Recognition of a gammaproteobacterial transcriptional regulator by an antibody Fv

A protein surface that mixes charged helical side chains, nonpolar groups and open loops poses a problem of compensation. Each polar group that a binder covers gives up water and needs a new partner, while nonpolar groups reward a close fit. The site examined here, on a transcriptional regulator from Gammaproteobacteria, is such a surface.

Target sequence: MKKLSIVVHTSLQQELADCLRSLNLQSFMFSHIEEHSSQHKQDAFLSARDKVVGYVPKVRADILLDDERAKTLIDELRGGESFAGKGVYWVCDVEEAGAL

Starting antibody Fv: VH: EVQLLESGGGLVQPGGSLRLSCAASGFKHKIGTMSWVRQAPGKGLEWVSAIYGYSGDTYYADSVKGRFTISRDNSKNTLYLQMNSLRAEDTAVYYCAKQKPIIRVLDFWGQGTLVTVSS VL: DIVMTQSPDSLAVSLGERATINCKSSQSLNTFFGFRPQEAWYQQKPGQPPKLLIYWADNRESGVPDRFSGSGSGTDFTLTISSLQAEDVAVYYCQQHRSYPFTFGQGTKVEIK

Predicted complex (target, then binder):
């Protein structure tokens, strides 16, 4: 059991949501987040607004998957054109999950 | 027109080698995971191997591990199966198939190429 | 490996009547949180490659006639052809797509009688 987290700029939220709908999941969750960096002035992808406010607005998708489905999704996201070079992901082990 | 076209089948003696190819054309999107599936004459389907589109990670059926090697050349949209140490039980029609993204079912199949292993 | 077992091995059905094929897996094909079962059905006519009919136990692939339906969860699955047509004469295979190695049932031959 894995938790897959995917972080992209908020401008890509709809594109990511459309991608995740193809998984036929019961649901998936977005969190709106701020990315802070000691180097944010140098980032070529920051908008003029992002440089003024001092952080980059991003969304994080969190998805619970078995190991093989998580590996498959990561491979397809990295091999596709929509998100390559436009985000980060990480995977965590999940000890227990269930319905209440 | 979407097409998967296998080639490289033929007659080979036990212990011999063959390399199968599968050329993909006409697909709107980059092809992700691909598989080989075989069918012995008059028998059912046996999944043989799969290879991921980006990582190139590979999986094999136990019956072929150590003897067969799946590979791909994404610049040519071509899938390969190197078959070594062939045995009579490897005699089959070999199909190239595409996996449906995320879902992983085999949603498009080639016409197959016959491999016959006999003395 | 997950073993897939079909029944019957062959089936003769009159035109316009219902054909039913059963498939049993050695392990649950449900995914985490009870998402759709990782079970599929393929049709293979003589001299042709297999054709995907159904995935996720009950989801018809695009272009598949609605007389084909699937059902089931866990370890027990069914393909139903509600009104058999002449062009439905084929061998039908169930498959698990839950984990590698992917595995198929032994096949069920459907004939007109």

All structures and binding outcomes below come from computation, and none has been measured. Numbering is sequential along each chain. Antibody residues are labelled heavy or light, and the residues they contact belong to the target. Each variant is compared with the working design, the best one so far.

The first variant combines heavy Y52T and Y54Q in CDR-H2 with light F35R in CDR-L1. Here the replacements lower predicted binding sharply. Originally, heavy Tyr52 lies against Lys71 and Asp75 and hydrogen-bonds to Thr72, heavy Tyr54 covers Asp75, Arg78 and Gly79, and light Phe35 rests on Gln26. The variant has no reliable pose. Losing so much aromatic surface is a plausible cause, but no single replacement can be blamed.

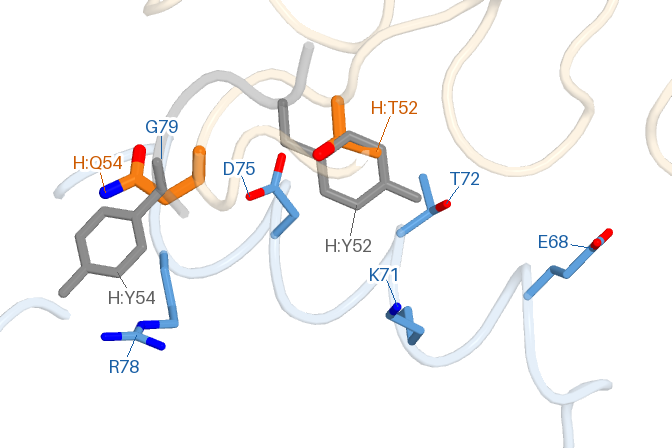
Heavy Y52T and Y54Q are shown near target Lys71, Thr72, Asp75 and Arg78, with old side chains gray, new ones orange and target residues blue. The close-ups each come from a single predicted structure, whose polar contacts are dashed; the description keeps to bonds found in a majority of the models.

With light R98W in CDR-L3, predicted affinity is retained. The arginine only grazes Asp66 and Glu68, whereas the tryptophan hydrogen-bonds through its backbone to Arg69. Light Gln38 and His97 also reach Arg69, but heavy Arg104 comes close to that like charge, perhaps offsetting the gains. The replacement is not kept.

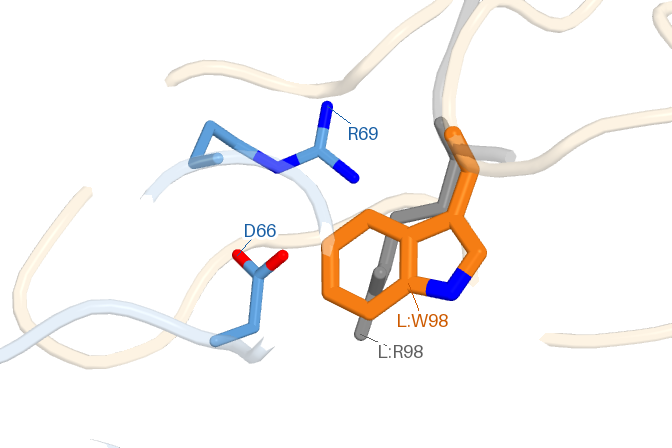
Light R98W is shown with target Asp66 and Arg69.

After heavy Y54F, heavy I102V in CDR-H3 and light R36L in CDR-L1, the antibody is predicted to bind as before. Heavy Phe54 stops packing on Asp75 but keeps its backbone hydrogen bond there and still covers Arg78 and Gly79. Heavy Val102 retains Leu23 and the backbone bond to Glu76 but falls short of Leu73. Light position 36 merely brushes Asn24 either way. These trims appear tolerable together, and the working design stands.

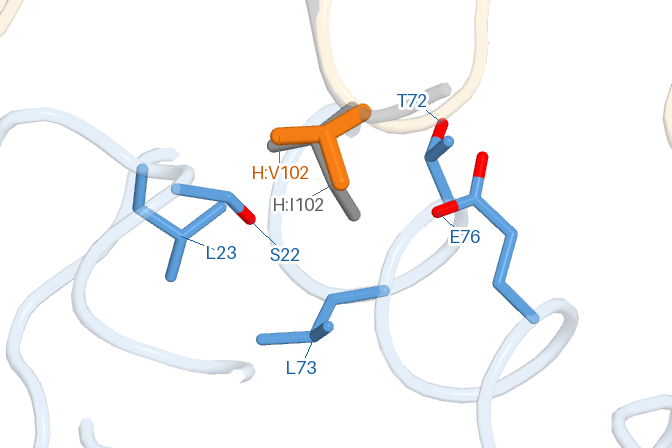
Heavy I102V is shown with target Leu23, Leu73 and Glu76.

Heavy S55L, in CDR-H2, greatly lowers predicted binding. The serine hydrogen-bonds to Asp75 through both backbone and side chain, and with leucine the complex cannot be modelled with confidence. Covering a carboxylate with a bulky group that cannot donate a hydrogen bond is probably costly.

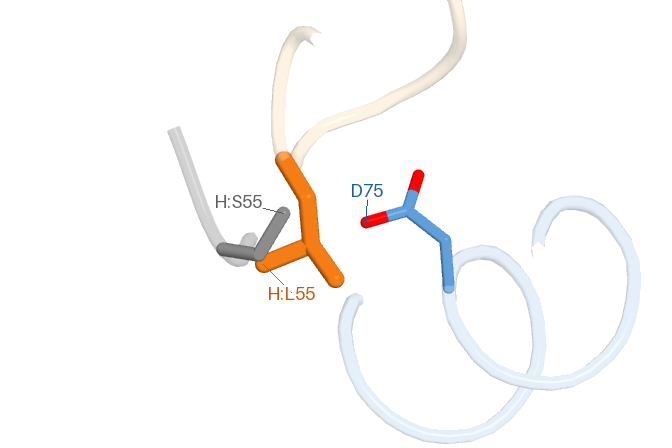
Heavy S55L is shown with target Asp75.

With light F33N in CDR-L1, predicted affinity improves. The phenylalanine packs against Gly98. The asparagine instead pairs backbone to backbone with Gln26, and its amide hydrogen-bonds to the main chain of Gln26, Ser27 and Leu64. Neighbouring light Thr31 and Phe32 gain hydrogen bonds to Arg69. A compact amide seems better suited than a ring to this exposed backbone, and the variant becomes the working design.

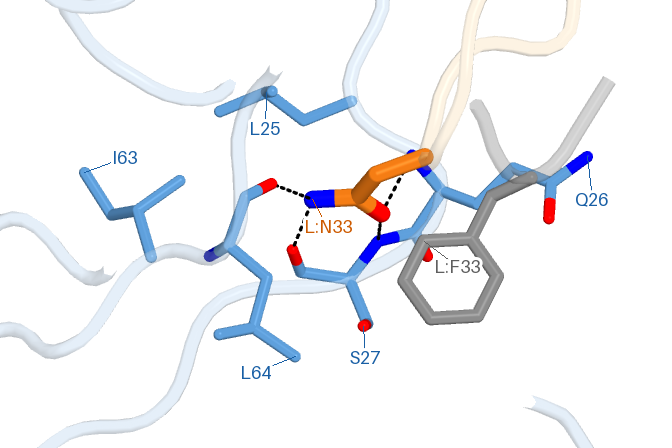
Light F33N is shown with target Gln26, Ser27 and Leu64, with the old binder laid onto the new pose.

After heavy S55N, light R36N and light W56R in CDR-L2, the antibody is expected to bind far more loosely. In the working design, heavy Ser55 holds Asp75, light Arg36 packs on Asn24 and bonds to it through the backbone, and light Trp56 covers Leu23 and Asn24. No dependable pose emerges for the variant. Disturbing the serine may again matter, but so may exchanging an indole for a charge beside a leucine.

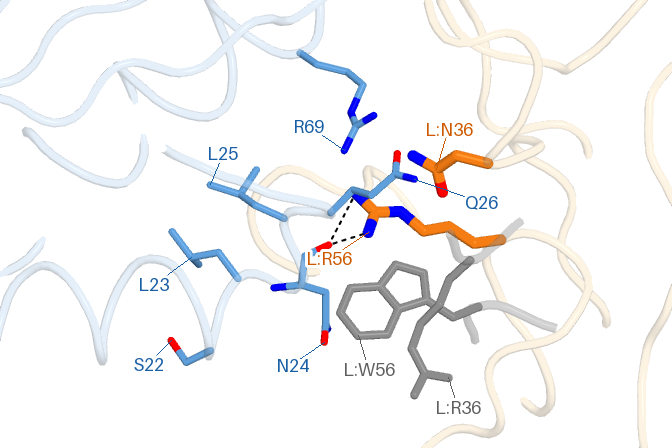
Light W56R and R36N are shown near target Leu23 and Asn24.

Heavy I31V, in CDR-H1, keeps predicted binding steady. The isoleucine has no persistent contact. The valine touches Gly79, while light Trp56 slips off Leu23. This looks like a minor exchange at the rim, and it is not carried forward.

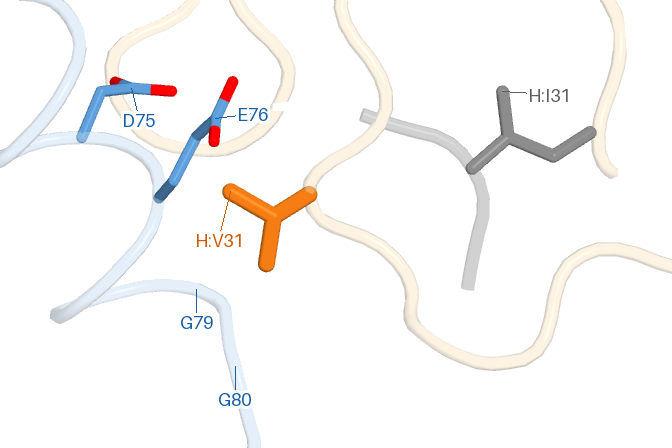
Heavy I31V is shown near target Gly79, with the old binder laid onto the new pose.

With heavy Y59L in CDR-H2, heavy R104Y in CDR-H3 and light T31R in CDR-L1, predicted affinity is greatly diminished. Heavy position 59 loses its faint touch on Lys71. Heavy Arg104 surrenders its salt bridge to Glu68 and packing on Thr72, and the tyrosine instead lies on Glu68 and Arg69, bonding to their backbone. Light Arg31 pairs with Asp66 but replaces a hydrogen bond to Arg69 with like-charge proximity. Light Gln38 gains a bond to Arg69, while heavy Ile102, light Phe32 and light Asn33 lose backbone bonds. Poorer charge matching may contribute, although the replacements cannot be separated.

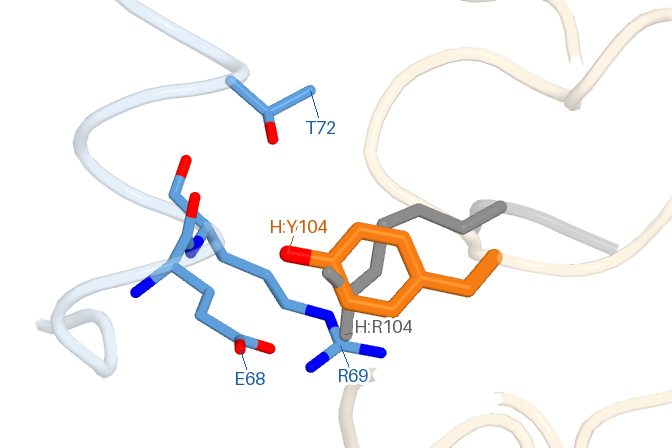
Heavy R104Y is shown with target Glu68, Arg69 and Thr72, with the old binder laid onto the new pose.

After heavy I102P, the antibody is predicted to bind more loosely. The isoleucine packs on Leu23, Leu73 and Glu76, with a backbone hydrogen bond to the last. Proline, lacking an amide hydrogen, loses that bond and also misses Leu73. Heavy Pro101 gains contact with Glu76, and light Tyr100 stops packing on Glu68. Since valine was tolerated in combination despite missing Leu73, the likelier problem is losing reach and the bond together, or constraining the loop.

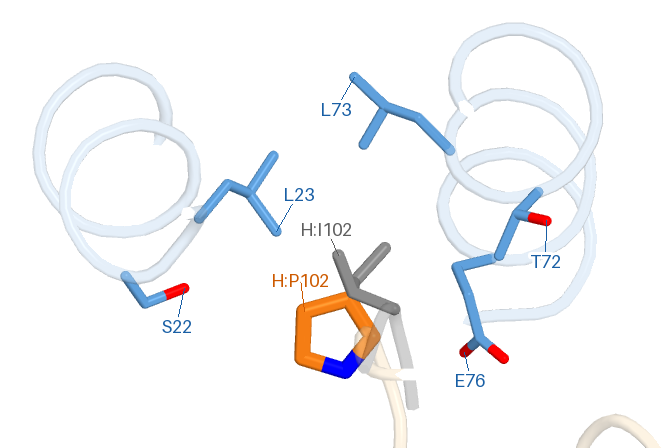
Heavy I102P is shown with target Leu23, Leu73 and Glu76.

Light F35Y leaves predicted binding unchanged. Both rings lie across Asn24, Leu25 and Gln26, and the backbone bond to Asn24 persists. The added hydroxyl finds no evident partner, and phenylalanine stays.

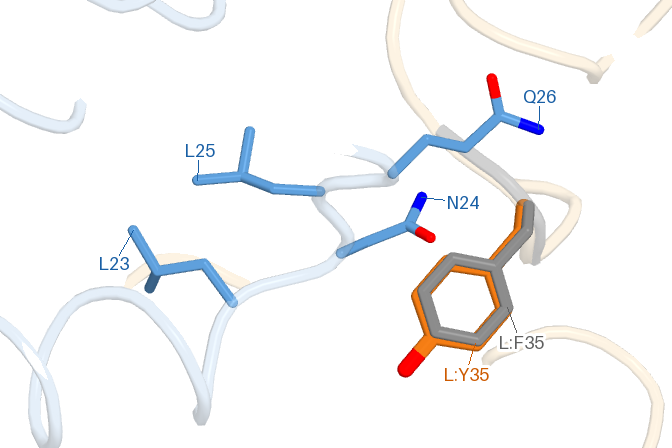
Light F35Y is shown with target Asn24, Leu25 and Gln26.

With light S99W in CDR-L3, predicted affinity declines. The serine scarcely meets Glu68. Tryptophan packs against it, but adjacent light Tyr100 ceases to. The indole may crowd the carboxylate without compensating it, though the contacts alone do not settle the cause.

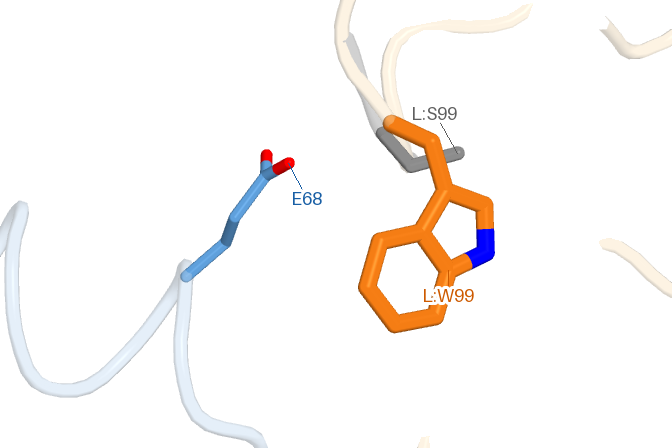
Light S99W is shown with target Glu68.

After heavy I102F, the antibody is predicted to bind more tightly. The ring keeps the isoleucine's contacts with Leu23, Leu73 and Glu76 and extends to Cys19 and Leu77. Heavy Arg104 now packs on Glu68, while light Tyr100 no longer does. The backbone bond to Glu76 disappears, as with proline, but fuller burial in this nonpolar patch between helices apparently outweighs the loss. The replacement joins light F33N in the working design.

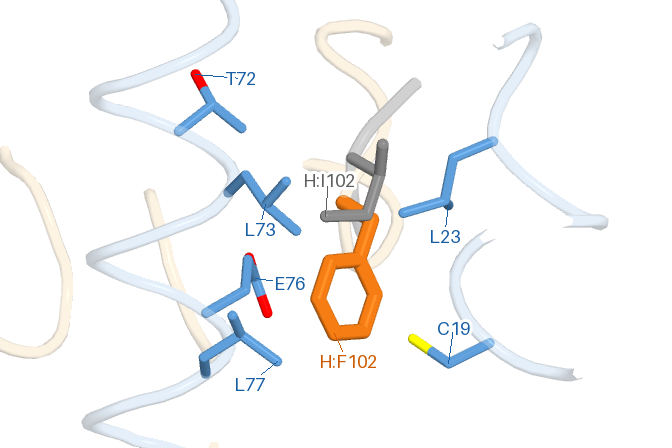
Heavy I102F is shown with target Cys19, Leu23, Leu73, Glu76 and Leu77.

Together, light F32P, G34S and F35P in CDR-L1 raise predicted binding. Light Pro32 keeps Met1 and gains Asp66, giving up Leu64, Ala97 and a backbone bond to Arg69. Light Ser34 exchanges the glycine's backbone bond to Gln26 for hydrogen bonds to Arg69 and the main chain of Asn24. Light Pro35 packs along Asn24, Leu25 and Gln26, without the former bond to Asn24. Light Thr31 shifts its packing from Arg69 to Asp66, and heavy Arg104 gains a bond to Thr72. The prolines may preorganize the loop around its polar residues, but credit belongs to the set, which is carried forward whole.

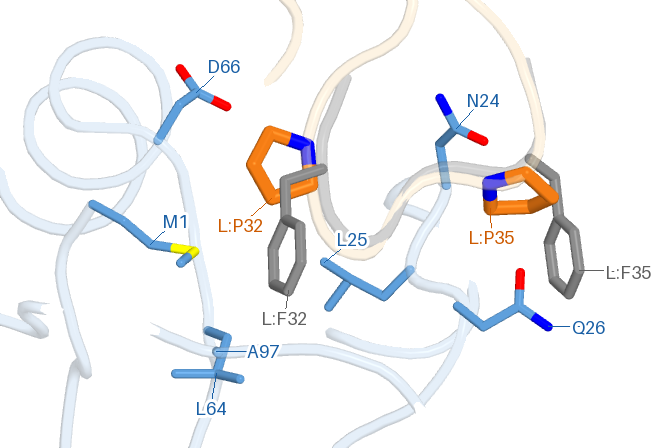
Light F32P and F35P are shown with target Met1, Asn24, Leu25, Gln26 and Asp66.

With heavy Y52W, predicted affinity falls. Tryptophan packs on Lys71, Thr72 and Asp75 but lacks the tyrosine's hydrogen bond to Thr72. Heavy Asp57 loses its salt bridge and packing with Lys71, and heavy Tyr59 also leaves that lysine. The larger ring seems to disturb an arrangement that tyrosine fits.

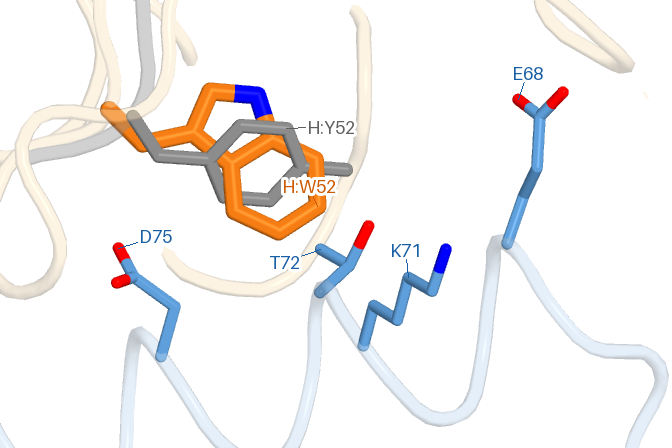
Heavy Y52W is shown with target Lys71, Thr72 and Asp75.

After heavy I31V, heavy I103S in CDR-H3 and light R36N, the antibody is expected to bind less tightly. Neither heavy position holds a lasting contact before or after. Light Asn36 packs on Asn24 and bonds to it by side chain, where arginine used its backbone. Heavy Tyr52 gains packing on Thr72, but heavy Phe102 loses Leu77 and heavy Arg104 loses its bond to Thr72. Heavy Ile103 may support these neighbours, although no variant isolates it.

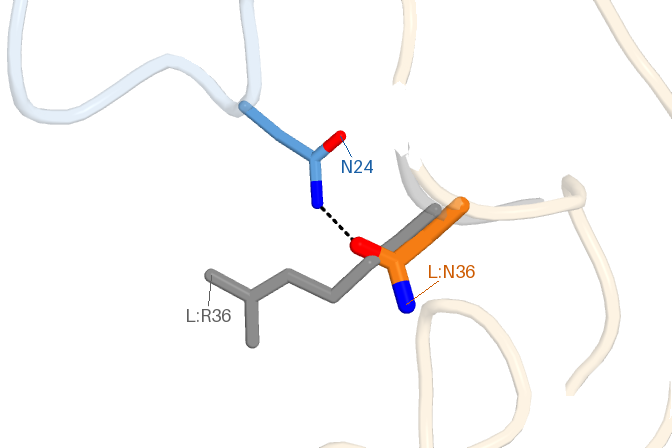
Light R36N is shown with target Asn24.

The best design overall carries heavy I102F and light F32P, F33N, G34S and F35P. It is predicted to bind far better than the starting antibody, with a confidently modelled interface.

Final sequence: VH: EVQLLESGGGLVQPGGSLRLSCAASGFKHKIGTMSWVRQAPGKGLEWVSAIYGYSGDTYYADSVKGRFTISRDNSKNTLYLQMNSLRAEDTAVYYCAKQKPFIRVLDFWGQGTLVTVSS VL: DIVMTQSPDSLAVSLGERATINCKSSQSLNTPNSPRPQEAWYQQKPGQPPKLLIYWADNRESGVPDRFSGSGSGTDFTLTISSLQAEDVAVYYCQQHRSYPFTFGQGTKVEIK

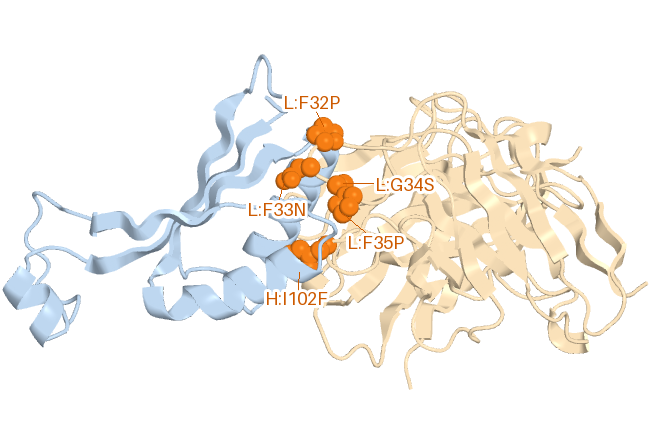
The whole final complex is shown with the target pale blue, the binder pale orange and side chains that differ from the start as orange spheres.

On the target's helical face, the predictions favor precise polar partners: a small hydroxyl at heavy 55 and the CDR-H2 backbone for Asp75, tyrosine at heavy 52 for Thr72, aspartate at heavy 57 for Lys71, and arginine at heavy 104 for Glu68. An aromatic ring at heavy 54 covers Arg78 and Gly79. The nonpolar patch of Cys19, Leu23, Leu73 and Leu77 prefers phenylalanine at heavy 102, with light Trp56 alongside. The target loop from Asn24 to Ser27, with nearby Leu64 and Arg69, is best served by compact hydrogen-bonding residues, especially light Asn33, accompanied by light Thr31 and Ser34 and prolines at light 32 and 35.

The predictions disfavor leucine at heavy 55, proline at heavy 102 and tryptophan at heavy 52 or light 99. They also suggest caution about stripping several interface rings at once or placing positive charge beside Arg69. Added bulk is favored where it reaches the nonpolar patch, while the polar surroundings call for well-placed hydrogen bonds and complementary charge.